Substitutions in a minibinder against a DUF1643 domain-containing protein from Actinomycetota

Target sequence: MSDVRGVTSAFTQVLSDDAVYEYRADRWWAEGPPLAFVGCNPSLITWQAGARLDPTSANCEAIARRDGYAGVTVLNLWALRGTDPRELRRHPDPIGPGWAEAFDEAVRDVGFVVGAWGTAPYCAGTRVARRRIGEVVDRLVALGLEVRCLGQTADGEPRHLSLRGVSRGALPALQPLVGRTTTP

Starting binder sequence: MWTIKYKKVYKDKKGRMVLYVIVESEDGFKVINTIINYDPNLTDEQQVEKAERAFELILKELGIELKN

The predicted pose of the binder on its target:
């Protein structure tokens, strides 16, 4: 889209025209590549003009800054905006018509993404969640991308960016997501 | 205390109307929205109007009040 390299700090979004979906959000503080994350689904209720970032967004930015990235790109398994992932089960199209195009464009030039959806997808139902996670992981593998994470849950999912119980100064290093099939 | 720094309405390669807007705070923080129409049955004018309503909704959700 537009060149943001001349901006000291910016927040960008790609949205559907009914504001039901958010396909991509970015935050930038320098020129250079962003660190790309894949969460469960977007939530915007925590950002306000001049307001503090929520803990998830703050962790995401802290990790990217620690590792030398110029920004953060946030993508999701589903583009349906909302704070309650159980709505993913009820909505007739939680993925959204622009998800695939925006997803592929956002990850075209990265070498890996950070999976960060945690167990939140299971609120949509176990079968639905496993299918969607598999679809997205398979897509990343087909695009030649590694999936990394900040640790894994007992169920083998990448940890959610909330990172409960971890202080900002002790955020984990990125590591490979282990035990997820990468076979095409 | 936010102003529209740049606003462009254009048709992308797939024929969709796109609203691209940069708003800027007094301290130079920018919010950049790209809003894309996905309803092929709307006229171009209807697509733009729908995107502008979505933009207003998003600014409200972000707590952004425009001065212009």
């Amino acid at each position: 889209m537009s060149d943001v390299r001349g901006v000291t700090s910016a927040f960008t979004q790609v949205l559907s025209d009914d504001a039901v979906y958010e396909y991509r959000a970015d935050r930038w503080w320098a020129e250079g590549p962003p660190l790309a994350f894949v969460g469960c689904n977007p939530s915007l209720i925590t950002w306000q003009a001049g307001a503090r970032l929520d803990p998830t967004s703050a962790n995401c930015e802290a990790i990217a800054r620690r590792d030398g990235y110029a920004g953060v790109t946030v993508l999701n398994l589903w583009a349906l905006r909302g704070t309650d992932p159980r709505e993913l089960r009820r909505h007739p199209d939680p993925i959204g018509p622009g998800w695939a195009e925006a997803f592929d464009e956002a990850v075209r030039d990265v070498g890996f993404v950070v999976g960060a959806w945690g167990t939140a997808p299971y609120c949509a139902g176990t079968r639905v969640a496993r299918r969607r996670i598999g679809e997205v992981v398979d897509r990343l593998v087909a695009l030649g991308l590694e999936v990394r994470c900040l640790g894994q849950t007992a169920d083998g999912e990448p940890r959610h960016l909330s990172l409960r119980g971890v202080s900002r100064g002790a955020l984990p290093a990125l590591q490979p997501l282990v035990g997820r099939t990468t076979t095409p | 205390m936010w102003t529209i720094k740049y606003k462009k309405v254009y048709k992308d390669k797939k024929g969709r109307m796109v609203l691209y807007v940069i708003v800027e705070s007094e301290d130079g923080f920018k919010v950049i929205n790209t809003i894309i129409n996905y309803d092929p049955n709307l006229t171009d004018e209807q697509q733009v109007e729908k995107a502008e309503r979505a933009f207003e909704l998003i600014l409200k959700e972000l707590g952004i009040e425009l001065k212009n």

All structures and binding outcomes described here were computed, and none was measured.

The first design, Val31→Leu + Ile58→Glu in the binder, was predicted to bind far more weakly than the start, which remained the current lead. Val31, on the binder's third strand, had only grazed target Phe11, while Ile58, on its helix, had rested against target Leu15 and Ala19. The variant could not be placed reliably on the target. A charge may suit that nonpolar patch poorly, but either substitution could have been responsible.

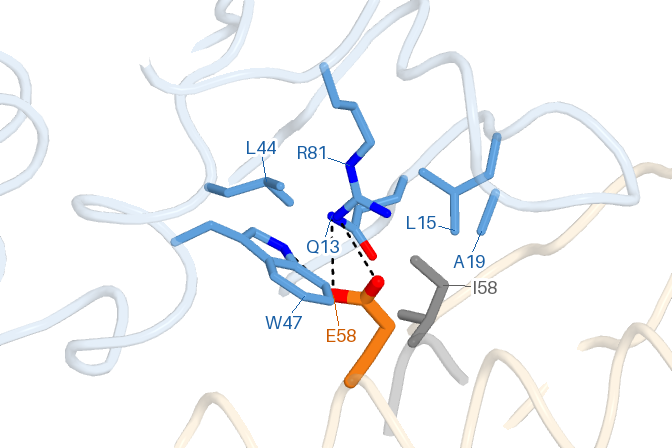
Ile58→Glu near target Leu15, Ala19 and Trp47, with the old side chain in gray, the new one in orange and target residues in blue. Dashes in these pictures mark polar contacts in a single prediction; some don't hold up in repeat predictions, and the text doesn't count them.

Ile32→Met + Ile58→Met gave a large predicted loss and was dropped. Binder Ile32 had made backbone hydrogen bonds with target Phe11 and Gln13, pairing strand with strand, and its side chain had touched target Thr12. No dependable binding mode emerged. Flexible methionines may have fitted less well than the branched isoleucines, though their effects were not separated.

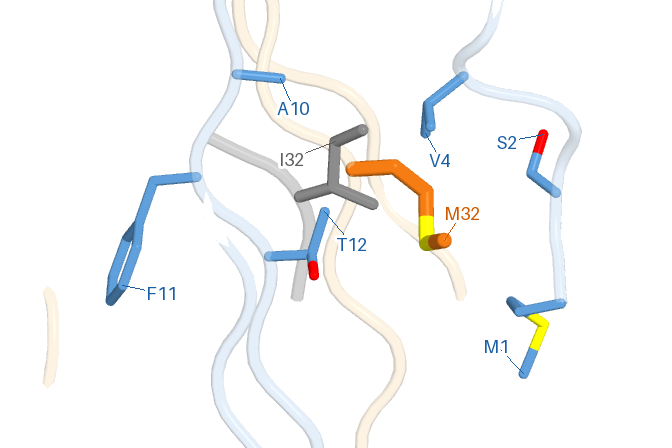
Ile32→Met near target Ala10, Phe11 and Thr12, with the variant laid onto the earlier design's pose.

Val31→Glu alone was expected to reduce affinity sharply, so valine stayed. The complex again became too uncertain to read. Although valine's contact with target Phe11 had been light, the position probably could not accept a carboxylate beside that aromatic ring.

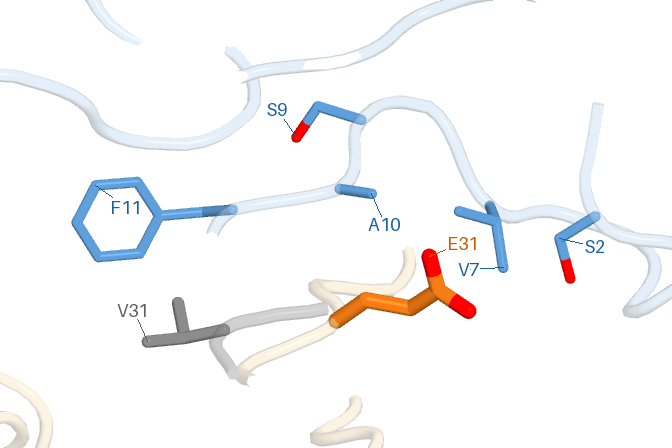
Val31→Glu with target Ser9, Ala10 and Phe11.

With Lys13→Ser + Tyr38→Phe, predicted binding was stronger, and this design became the current lead. Binder loop position 13 had no lasting target contact before or after. In the loop following the third strand, Phe38 kept tyrosine's contacts with target Tyr23, Pro97 and Gly98 but not Ser16, suggesting that the hydroxyl was dispensable. Binder Val31 also settled against target Phe11 and Trp47, and binder Ile36 against target Val14. Neither substitution could be credited individually.

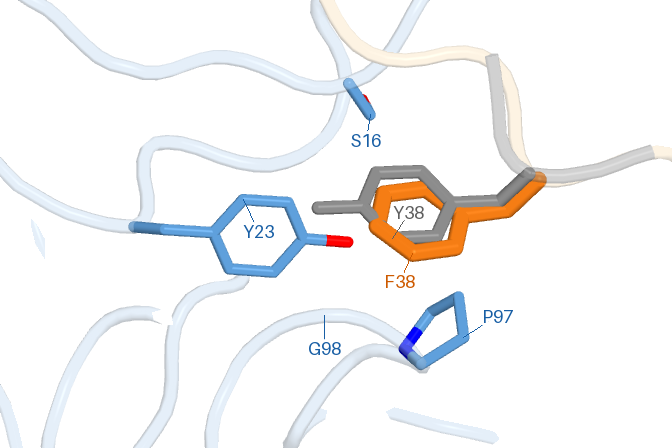
Tyr38→Phe with target Ser16, Tyr23, Pro97 and Gly98.

Glu61→Tyr + Leu62→Trp was predicted to impair binding severely and was not kept. On the binder's helix, Glu61 had formed a salt bridge with target Arg81 and a backbone hydrogen bond to target Gln48. Binder Leu62 had lain against target Phe11 and Trp47 and bonded through its backbone to target Ala49. The variant had no credible placement, perhaps because the large rings crowded this area or because the charge pair was gone.

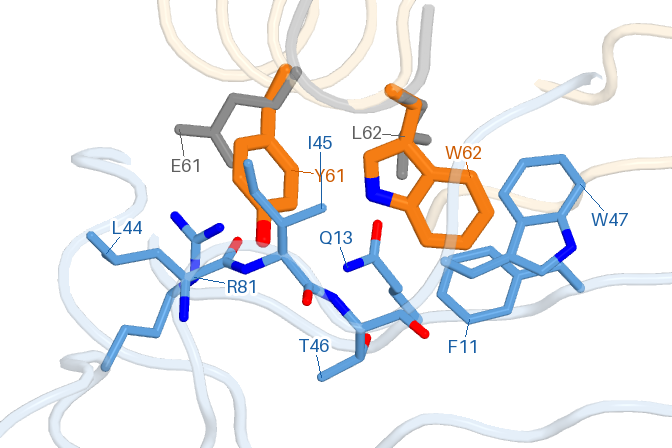
Glu61→Tyr + Leu62→Trp near target Phe11, Trp47 and Arg81, with the variant laid onto the earlier design's pose.

Ile58→Leu brought a large predicted loss, leaving the current lead unchanged. Leucine still reached target Leu15 but not Ala19, and binder Leu62 lost touch with target Phe11. Since the two isomers differ in branching, this helix position appeared to depend on shape as well as hydrophobicity, consistent with the earlier losses involving glutamate and methionine.

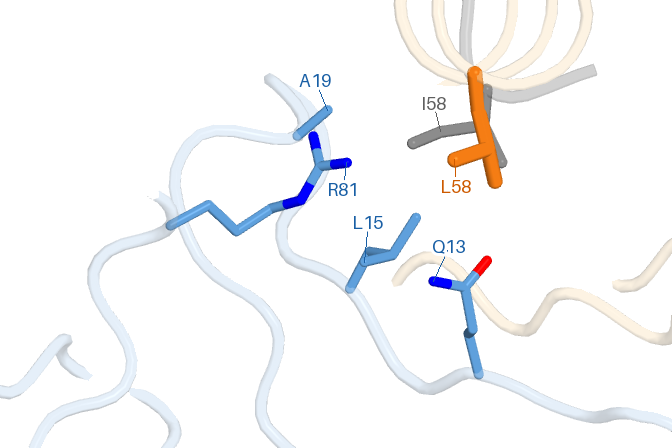
Ile58→Leu with target Gln13, Leu15, Ala19 and Arg81.

For Lys30→Leu + Gly63→Val, predicted binding was much weaker, and both were discarded. Binder Lys30 had paired its backbone with target Ser9 and Phe11, whereas Leu30 merely leaned on Ser9 and Ala10. In the binder's final loop, Val63 lacked even glycine's faint contact with target Ala49. The binder shifted, its Val31 and Asn33 taking up backbone bonds with the target strand, while its Phe29 left target Ser9 and Ala10 and its Arg16 lost a salt bridge to target Glu101. The altered strand pairing seemed a poor replacement, whichever substitution caused it.

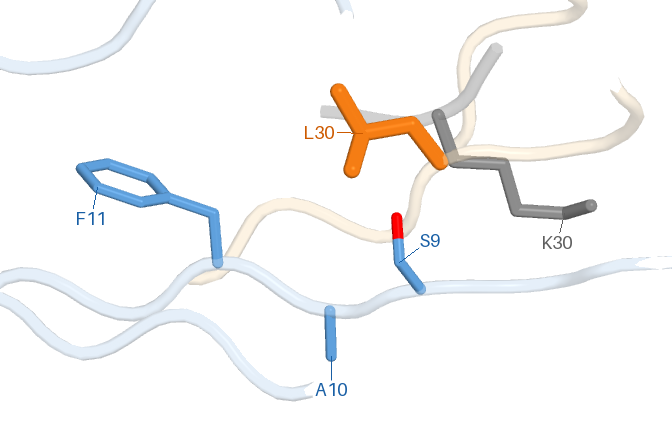
Lys30→Leu with target Ser9, Ala10 and Phe11, the old binder laid onto the new pose.

Asn37→Ser was expected to enhance affinity and was carried forward in the current lead. In the preceding lead, this binder loop residue had touched target Asp17 without a hydrogen bond. Serine kept the contact and added that bond, although binder Ile36 drew away from target Val14. A short side chain with a hydroxyl plausibly fitted well beside the carboxylate.

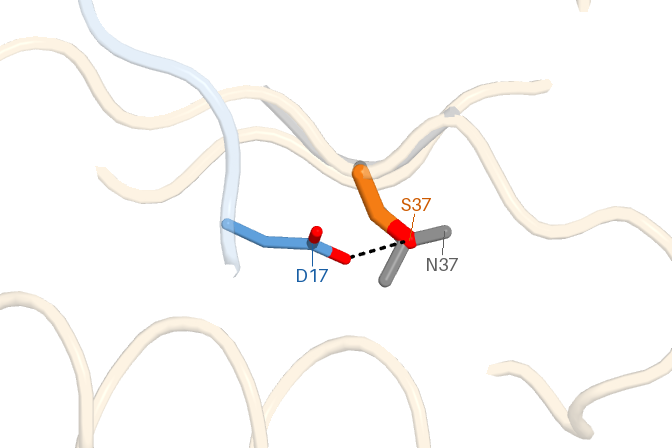
Asn37→Ser with target Asp17.

Phe38→His produced a predicted loss and was set aside. In the current lead, the phenyl ring had touched target Ser16, Tyr23, Pro97 and Gly98. Histidine held none of these consistently, and binder Glu61 lost its backbone bond to target Gln48. In this sequence, the smaller, more polar ring apparently did not settle onto the patch.

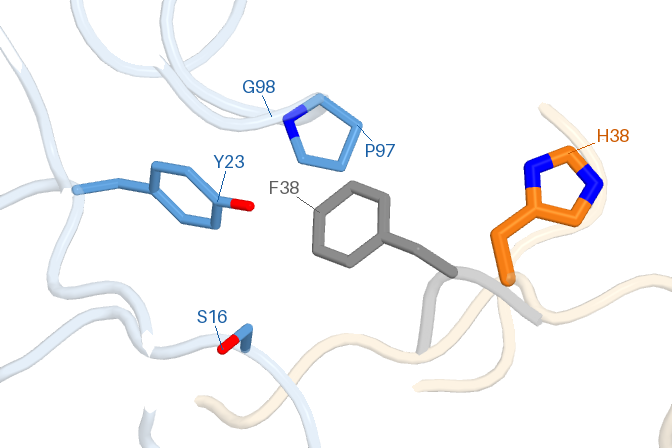
Phe38→His with target Ser16, Tyr23, Pro97 and Gly98.

Asn33→Leu + Phe38→His was predicted to improve binding and became the current lead. On the binder's third strand, Leu33 gave up asparagine's hydrogen bond to target Gln13 and only brushed that residue. His38 now lay against target Ser16, Tyr23 and Pro97 and hydrogen-bonded to Tyr23. Binder Ile36 regained target Val14, while binder Ile35 left target Leu15 and binder Ser37 lost its hold on target Asp17. Only Leu33 distinguished this design from the previous one, so it made the difference when histidine was present. It may have adjusted how the strand sat, but its own contacts did not explain the gain.

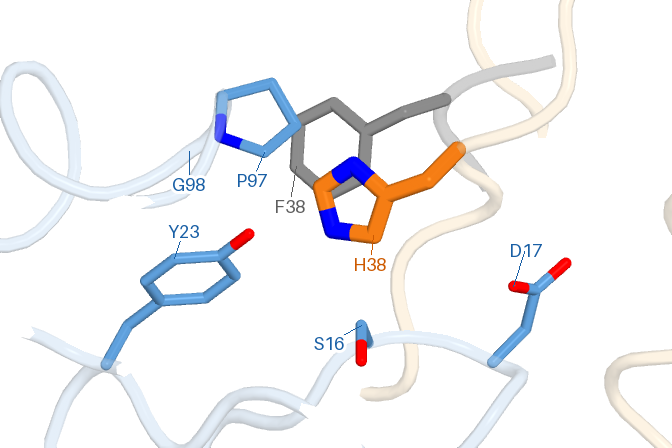
Phe38→His with target Ser16, Asp17, Tyr23, Pro97 and Gly98.

Ile35→Lys was expected to reduce affinity greatly and was not retained. This binder strand residue moved from target Asp17 to Leu15, forming no salt bridge of its own. Binder Ser37 and Lys50 gained polar bonds to target Asp17, but binder Ala54 lost contact with it, and binder His38 no longer rested on target Tyr23. The snug fit around isoleucine seemed to matter more than the added bonds.

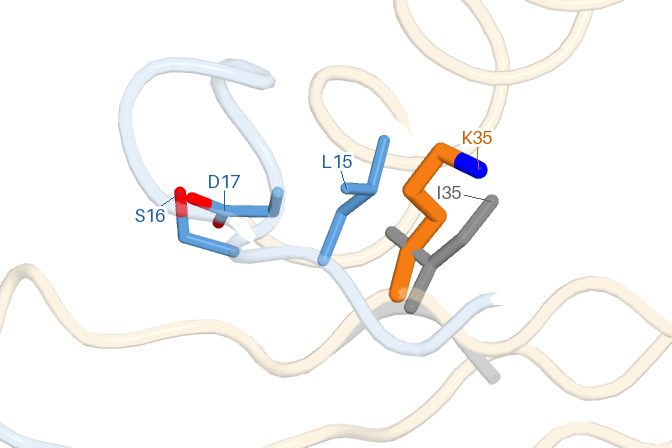
Ile35→Lys with target Leu15, Ser16 and Asp17.

After Ser13→Tyr + Ser37→Tyr, predicted binding was far weaker, and both binder loops kept their serines. Ser13 had made no persistent target contact, and Ser37 had only skimmed target Asp17. The variant's position on the target was unresolved. A bulky ring beside Asp17 might have interfered, but the earlier contacts offered little explanation.

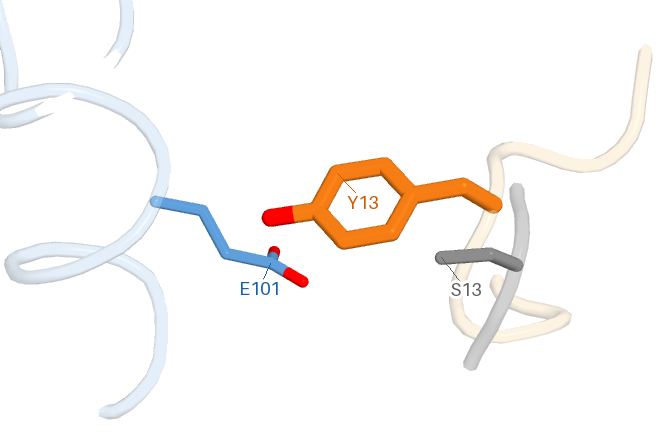
Ser13→Tyr with target Glu101, the variant laid onto the earlier design's pose.

Gln47→Glu + Ala54→Lys, both on the binder's helix, led to a large predicted loss and went no further. Glu47 lacked glutamine's slight contact with target Asp17. Where alanine had touched only Asp17, Lys54 extended across target Asp17, Asp18 and Ala19 and hydrogen-bonded to the Asp18 backbone. Binder Ser37 and Lys50 also gained bonds to target Asp17. These added contacts did not account for the loss, though charge repulsion at position 47 or crowding at 54 was possible.

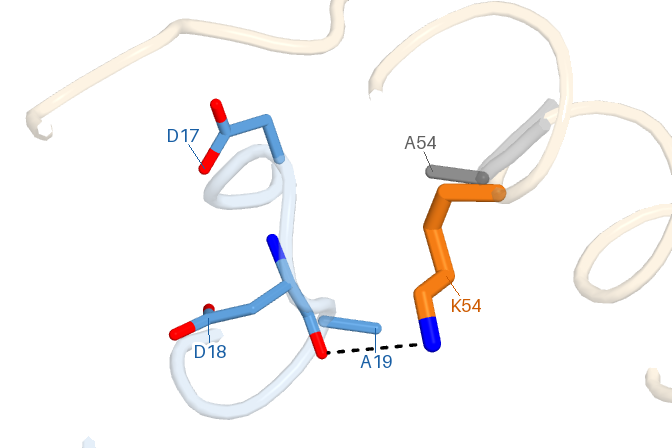
Ala54→Lys with target Asp17, Asp18 and Ala19.

Val31→Met + Lys50→His was predicted to impair binding heavily, so the current lead stood. Binder Met31 kept target Phe11 but lost Trp47, while His50 on the helix still touched target Asp17. Binder Leu33 and Ile35 gained contact with target Gln13 and Leu15, respectively, but the hydrogen bonds from binder His38 to target Tyr23 and from binder Glu61 to target Gln48 disappeared. Every replacement of Val31 had accompanied a large predicted loss, suggesting a need for a compact nonpolar residue, although weakening the positive charge at position 50 could also have contributed here.

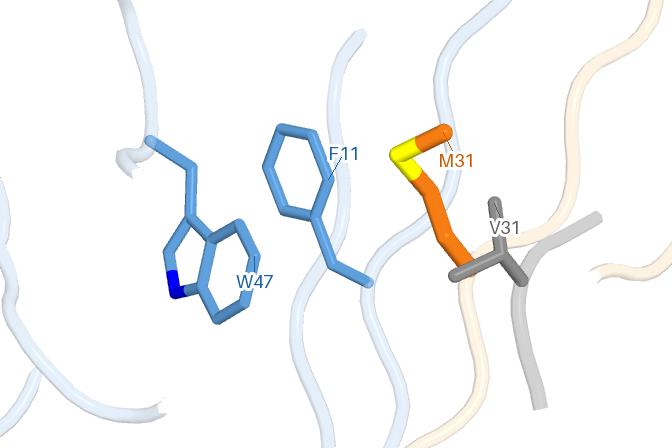
Val31→Met with target Phe11 and Trp47.

Ile32→Pro + Glu61→Gln gave much weaker predicted binding and was rejected. The binder adopted a different pose. Its Pro32 kept a backbone bond with target Gln13 but lost the one with Phe11, and touched Gln13 and Leu15 instead of Thr12. Its Gln61 left target Arg81 and Gln48 for Trp28 and Gly32. Proline lacks the backbone NH used in strand pairing, and glutamine cannot form a salt bridge, so either could have dislodged the binder.

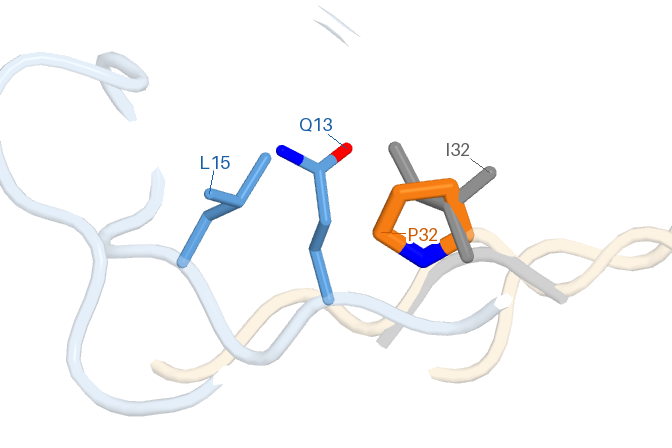
Ile32→Pro with target Gln13 and Leu15, the old binder laid onto the new pose.

Lys14→Tyr + Leu62→Ser left predicted binding essentially unchanged and did not displace the current lead. Tyr14, in a binder loop, still touched target Glu101 but lost the salt bridge. Binder Ser62 retained target Trp47 and the backbone bond to Ala49, while losing Phe11. New contacts from binder Trp2, Leu33 and Ser37 to target Trp47, Gln13 and Asp17, respectively, may have compensated.

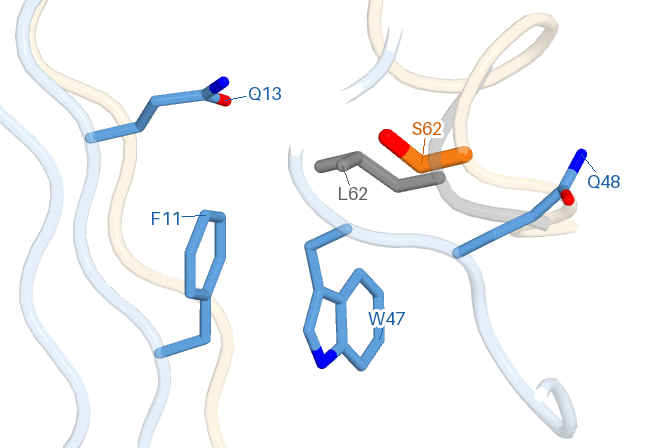
Leu62→Ser with target Phe11, Gln13, Trp47 and Gln48.

The best design overall carried Lys13→Ser + Asn33→Leu + Asn37→Ser + Tyr38→His. Its predicted binding was far stronger than the start's, and its interface was modelled with confidence.

Final binder sequence: MWTIKYKKVYKDSKGRMVLYVIVESEDGFKVILTIISHDPNLTDEQQVEKAERAFELILKELGIELKN

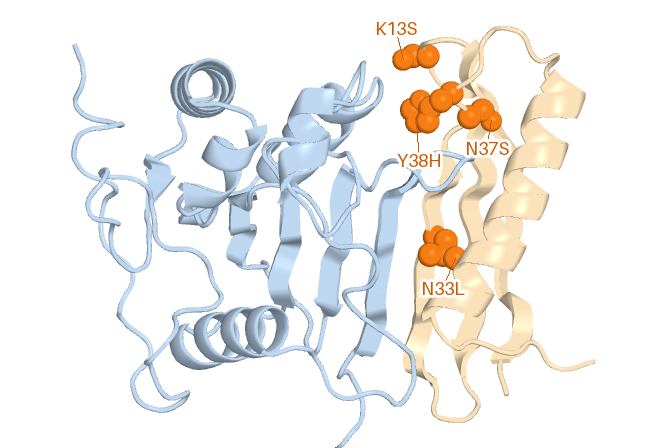
The whole final complex, with the target in pale blue, the binder in pale orange and side chains that differ from the start as orange spheres.

The predictions favored a binder whose positions 30, 32, 34 and 36 paired by backbone hydrogen bonds along target Ser9 to Asp17. Around that strand, they favored binder Phe29 and compact Val31 against target Phe11 and Trp47, and branched Ile35 and Ile58 beside target Asp17 and Leu15, respectively. Small, polar serine suited binder position 37. Position 38 favored a ring against target Tyr23 and Pro97, with histidine preferred only alongside Leu33. Binder Glu61 paired with target Arg81, and binder Lys14 and Arg16 with target Glu101, although Lys14 and Leu62 could be replaced together at little predicted cost.

The clearest substitutions to avoid in the binder, each predicted to be costly alone, were glutamate at 31, lysine at 35 and leucine at 58. Paired substitutions also argued, less directly, against proline in the pairing strand, bulky rings at 37 or 62, and removing the charge at 61. Extra bonds to target Asp17 were not enough by themselves to improve predicted binding.